# Designing a minibinder for a Variovorax FHA domain-containing protein

The binder covered a patch of β-strands on its target, an FHA domain-containing protein from Variovorax, together with an adjoining loop and a helical stretch. The strands offered both hydrophobic and charged side chains, notably arginines. The 63-residue binder met this surface with two helices.

Target sequence: MHRLIVMTKSGTPRLIALQAGRTRIGRDANNAVVLDSVKVSRSHAEIDATRGAAVLVDLGSSNGTRVNGRKVRWQALKHRDLIALGDVELRFLADGSGRTDMATLSLAVDSRTGSLERAAFARVLTPGR

Starting binder: PTLEEVEGLYETHLKMKKLYLKMKEEGLENTKEFKEFSEMFIDFTQYMLDQMIAYKEQARRNQ

Structure prediction before any mutation:
């Protein structure tokens, strides 16, 4: 099942399971995914997963729809694609491609984030301290 | 997972988010370093959210 992460500036991000079919995204409360931002149109975009693959479609939004920094009318989504609707960022998670070994992830974080983040990962991966 | 483990994941997520936003502010979005970090950040965030769900399900069943 495809999923979205709605990124937040503060607090916990939202994880949303995408149904097979069409998922409308926007500020209006009637959308399947409701985004609370004045920069998001009431009916902003739709993800069409009726054929298994996910296609993002802009629904005539005022501020546009971007994928990986590029403004699009539609885009076939790939795993980890960055979607921007106004000032709200989402990440697309493709079905069957989301698992990452924590040991692998810890090694990658060590190479990028330094010892403090490594210590936090080690606490998660190892029993007790 | 335990509550402590989930809390640790959340603390790490917040540190990664801070670095992610700082790199964007510094205009590093098109660098290889940012792209690699972004993939790691998203994978970690997905893992954290899956663990939060698992923790909540365990707590529900134990009640």
């Amino acid at each position: 099942m495809h999923r979205l992460i709605v990124m937040t500036k503060s607090g916990t991000p939202r994880l949303i399971a995408l149904q097979a079919g069409r998922t409308r995204i926007g500020r209006d409360a009637n959308n399947a995914v409701v985004l609370d931002s004045v920069k998001v149109s009431r009916s902003h975009a739709e993800i069409d997963a009726t054929r298994g693959a996910a296609v993002l479609v802009d629904l005539g939004s005022s501020n546009g729809t971007r994928v990986n920094g590029r403004k699009v009318r539609w885009q076939a989504l790939k795993h980890r694609d960055l979607i921007a609707l106004g000032d709200v960022e989402l990440r697309f998670l493709a079905d069957g491609s989301g698992r990452t070994d924590m040991a692998t992830l810890s090694l990658a974080v060590d190479s990028r984030t330094g010892s403090l983040e490594r210590a936090a990962f080690a606490r998660v991966l190892t029993p007790g301290r | 997972p335990t509550l402590e483990e989930v809390e640790g994941l959340y603390e790490t997520h917040l540190k990664m988010k801070k670095l992610y936003l700082k790199m964007k502010e510094e205009g590093l979005e098109n660098t290889k370093e940012f792209k690699e970090f972004s993939e790691m950040f998203i994978d970690f965030t997905q893992y954290m959210l899956d663990q939060m769900i698992a923790y909540k399900e365990q707590a529900r069943r134990n009640q």

All structures and binding effects here were computed rather than measured, and may be mistaken. Each candidate carried one or two binder edits and was compared with the running best, initially the starting binder.

## Helix 2 and the target's arginines

The first candidate, E39D in helix 2, was predicted to improve binding and became the running best. Like the glutamate, the shorter aspartate packed against target R80 and formed a salt bridge with it. Binder S38 gained a hydrogen bond to target R91, while binder M40 lost contact with target L105. These changes did not clearly explain the gain.

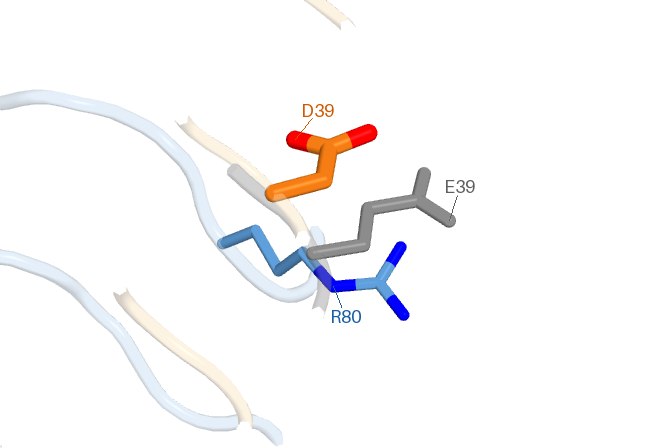
E39D beside target R80, with the old side chain in gray, the new one in orange and target residues in blue. Only one of the repeated predictions is pictured each time, with dashes for its possible hydrogen bonds; the text goes by what most predictions agree on, which may be fewer bonds.

With H13F in helix 1 and D50E in helix 2, predicted affinity increased, and both edits were kept. F13 lay against target P13, as the histidine had, and E50 preserved the salt bridge to target R3. A less polar ring may suit proline, and glutamate offers more reach, but their contributions were not separated.

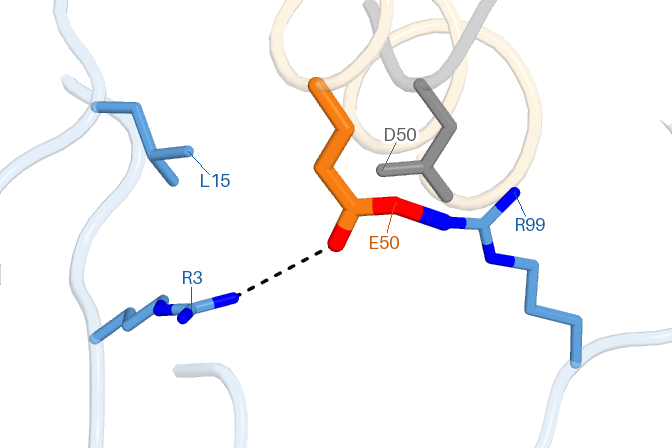
D50E with target R3, L15 and R99.

Combining I42D and E50N made the modelled interface deteriorate sharply, and the candidate was dropped. Binder I42 had rested against target R91, and E50 had paired with target R3. Afterwards the binder could not be placed reliably. Burying a carboxylate or losing a salt bridge could each have been costly.

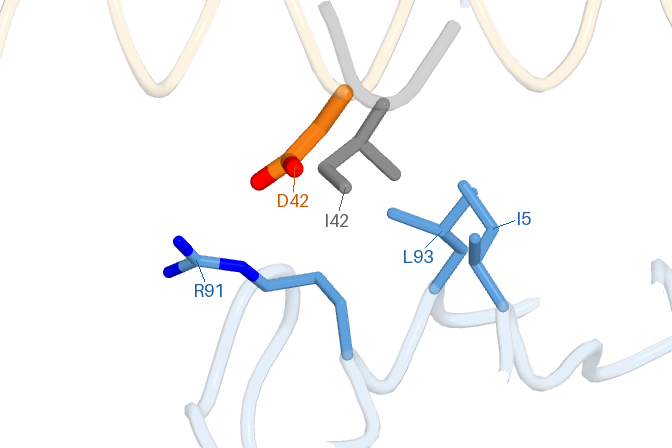
I42D with target I5, R91 and L93.

## The edge of helix 1 and the middle of helix 2

E11Y left predicted affinity about the same and was not kept. Neither glutamate nor tyrosine at this helix 1 position touched the target consistently.

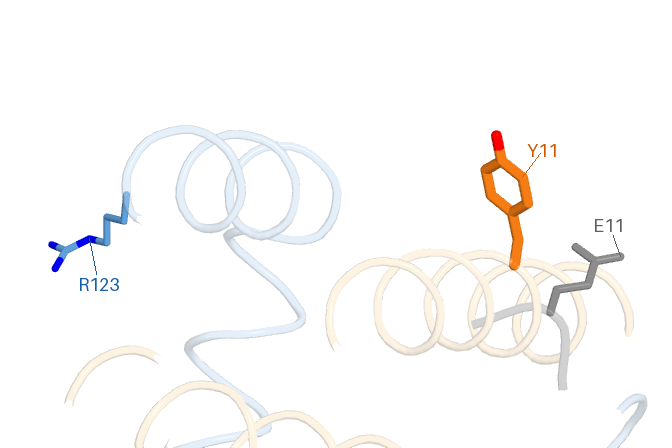
E11Y with target R123.

The candidate pairing D39E with D43S underperformed by a wide margin in silico and was discarded. E39 retained the salt bridge to target R80 but no longer packed against it. S43 made only a hydrogen bond to R80, where aspartate had formed a salt bridge, and the binder shifted. Weaker charge pairing around R80 was a plausible cause, although the edits came together.

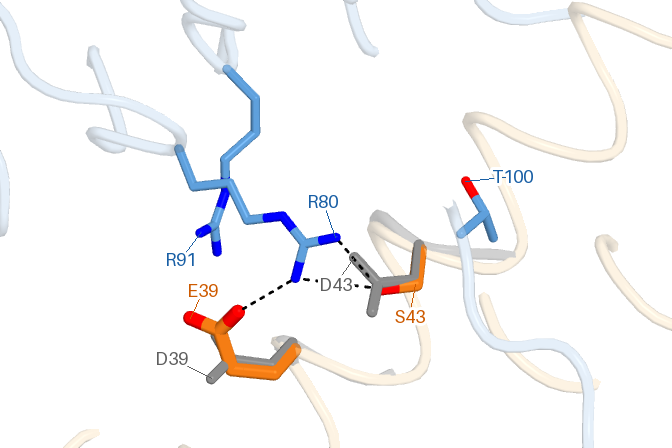
D43S and D39E with target R80, R91 and T100, the old binder overlaid on the new pose.

## Contacts with the target's helical stretch and loop

M40V made little difference to the modelled interface, so methionine stayed. It had touched target L105, A108 and V109, whereas the shorter valine reached A108 and V109. New contacts from binder L9 to target V124 and binder F44 to target F121 may have compensated.

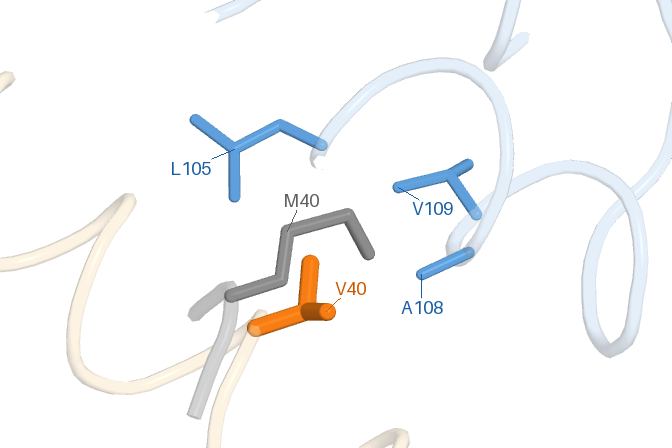
M40V with target L105, A108 and V109.

Y10I performed much like the running best in silico and was set aside. The tyrosine had lain against G11 in the target's loop. Isoleucine found no lasting partner and the binder moved, suggesting that this contact contributed little.

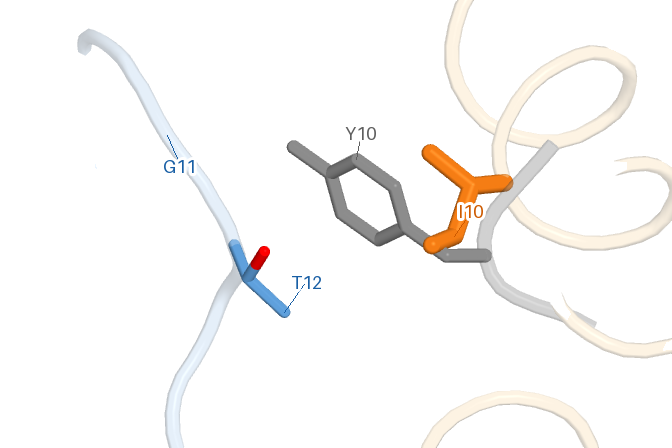
Y10I with target G11 and T12.

## The rim of the interface

Predicted affinity held steady with E11A, which was not retained. Alanine, like glutamate and tyrosine, made no persistent contact, so neither size nor charge seemed important here.

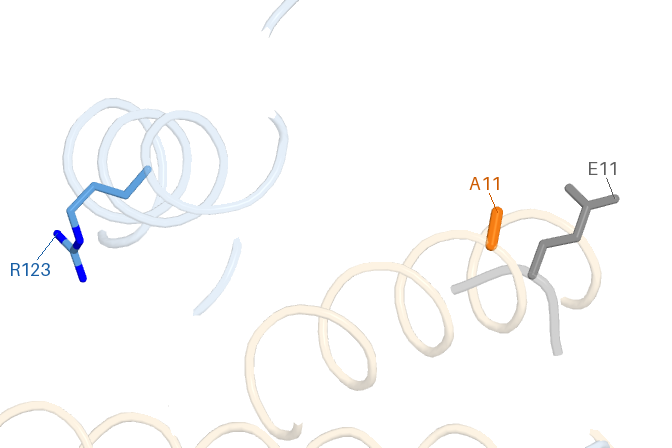
E11A with target R123.

G8A was predicted to leave binding essentially unchanged and was also passed over. Alanine generally favors a helix more than glycine does, but neither residue engaged the target from this spot in helix 1.

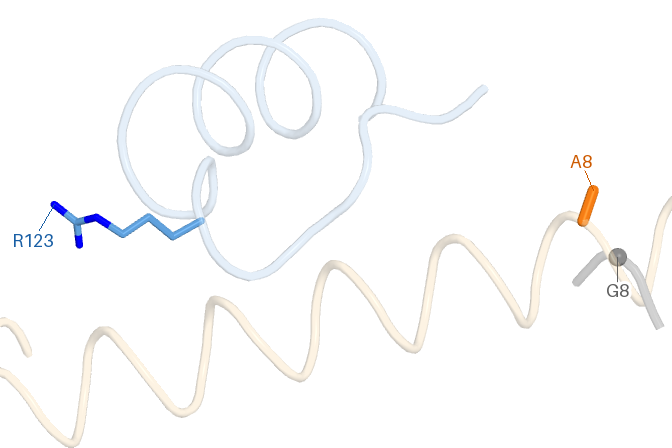
G8A with target R123.

After E33S in helix 2, the modelled interface was about as good as before, and the running best stood. The glutamate had only grazed target R112, so little was apparently lost when serine failed to reach it, even though the binder shifted.

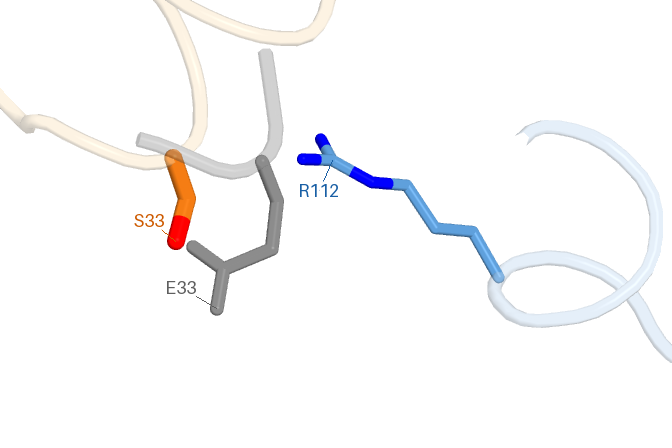
E33S with target R112.

## The strand face and neighboring loop

I42W was predicted to improve binding greatly and joined the running best. Where isoleucine had touched only target R91, tryptophan spread across I5, M7, L82, E89, L90 and R91. Its broad ring probably filled space that isoleucine had left open, covering hydrophobic residues and the nonpolar parts of charged side chains.

The binder also settled differently. Its D39 gained a salt bridge to target R91, and its K17 packed against target M7, while binder Y20 and S38 gave up their hydrogen bonds to R91.

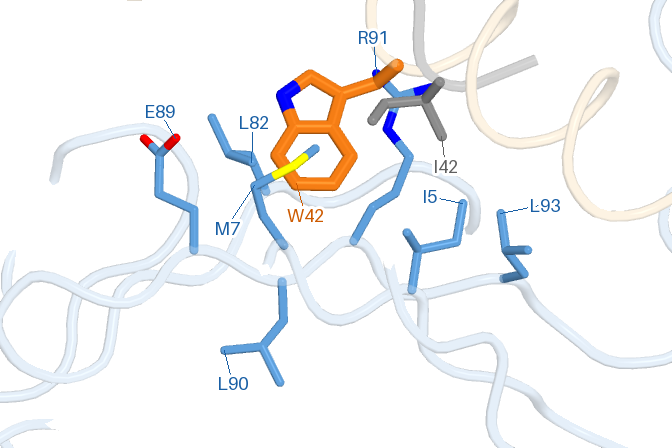
I42W with target I5, M7, L82, E89, L90, R91 and L93.

Together, E5M and F41Y left predicted affinity roughly level, and neither was adopted. Binder position 5 had no regular contact before or after. Y41 packed on target M7 just as phenylalanine had, though the binder shifted and its K17 lost contact with M7.

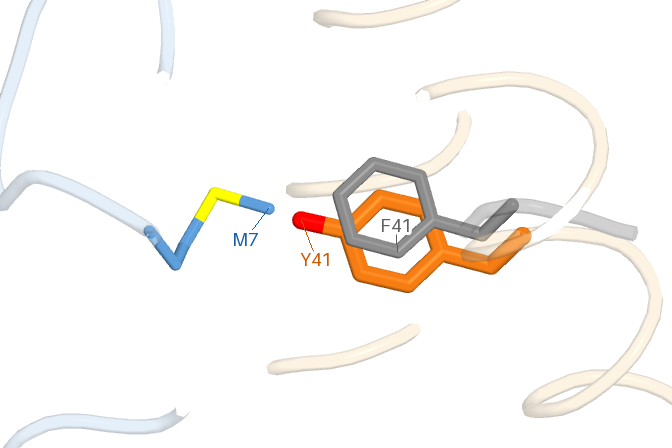
F41Y with target M7.

T45V neither outperformed nor underperformed appreciably in silico, so threonine remained. Valine, similar in shape but lacking the hydroxyl, kept the contact with target P13 and added target I5. The extra packing brought no evident benefit.

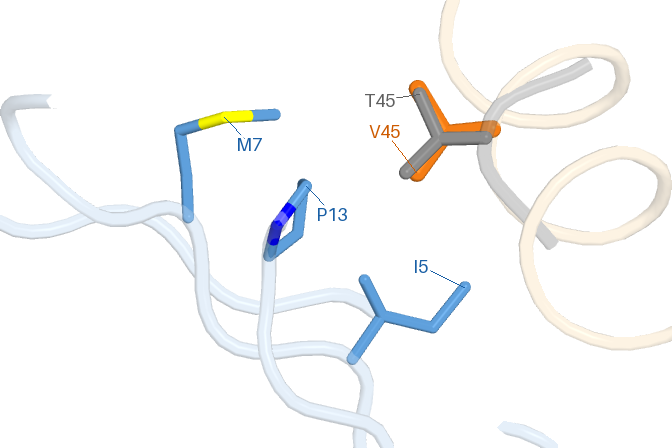
T45V with target I5, M7 and P13.

The combination of F13I and M52N was predicted to impair binding and was rejected. Binder F13 had covered target M7 and P13, and binder M52 had rested on target T12. Neither replacement held a contact, and the binder moved. Reduced packing against the loop probably outweighed new contacts from binder Y10 and K17, but the loss could not be assigned to either edit.

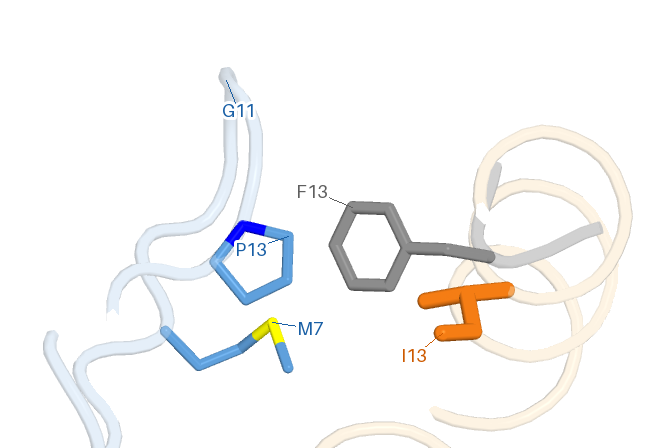
F13I with target M7, G11 and P13.

## Helix 1's outer side and the acids of helix 2

With T12I and E36K, the modelled interface was largely unchanged in quality, and neither edit went forward. Binder position 12 stayed out of steady contact. E36 had formed a salt bridge with target R112, whereas K36 hydrogen-bonded to it through backbone, in a shifted pose. That salt bridge therefore appeared dispensable.

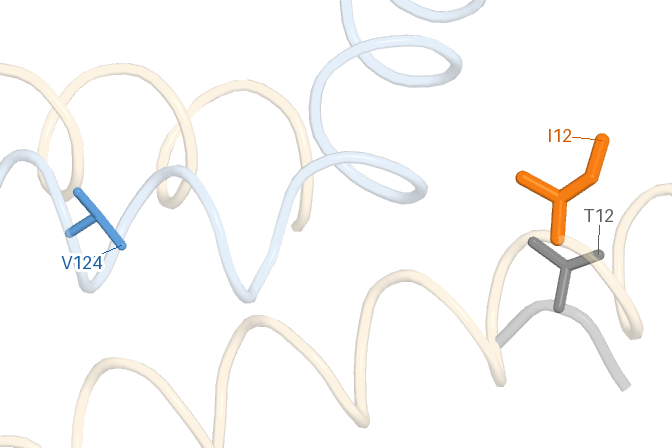
T12I with target V124.

D39E, this time alone, had no clear effect on predicted affinity, and aspartate stayed. Both acids formed salt bridges with target R80 and R91, so the earlier preference for aspartate seemed to depend on context. The result also cast suspicion on D43S in the earlier pairing, although that candidate had lacked W42.

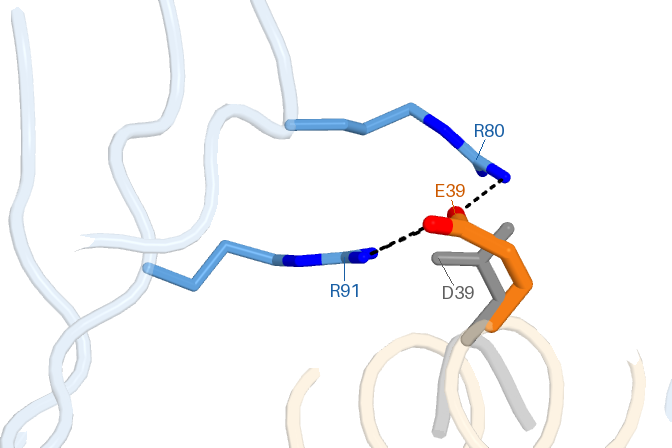
D39E with target R80 and R91.

## What the predictions favor

The best design overall carried H13F, E39D, I42W and D50E. It far outperformed the starting binder in silico, and its interface was modelled with confidence.

Final binder: PTLEEVEGLYETFLKMKKLYLKMKEEGLENTKEFKEFSDMFWDFTQYMLEQMIAYKEQARRNQ

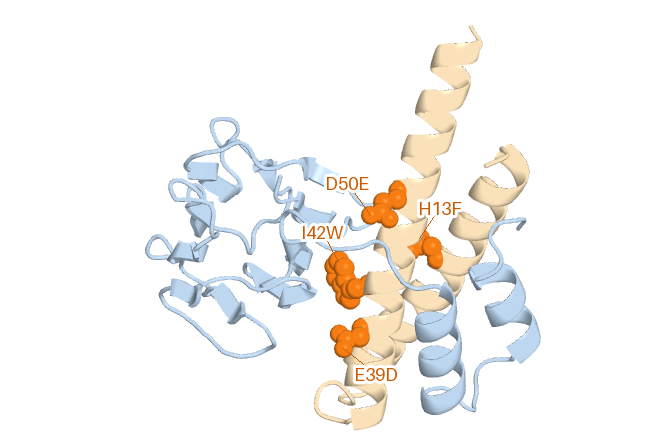
The whole final complex, with the target pale blue, the binder pale orange and side chains that differ from the start as orange spheres.

Above all, the predictions favor a large aromatic at binder position 42, where tryptophan covered the target's strands between I5, L82 and R91. Around it, they favor acids facing arginines: aspartate or glutamate at 39 and aspartate at 43 for target R80 and R91, and glutamate at 50 for target R3. Against the target's M7–P13 loop, they favor nonpolar packing from binder F13 and M52.

Binder position 40 accepted methionine or valine, 41 either phenylalanine or tyrosine, and 45 threonine or valine. The edits tried at binder positions 5, 8, 10, 11, 12, 33 and 36 changed little.

The changes to avoid were all seen in pairs: an acid at 42 with a neutral residue at 50, serine at 43 with glutamate at 39, and smaller side chains at 13 and 52. In these models, the target preferred a well-filled hydrophobic center, acidic partners for its strand arginines and a covered loop.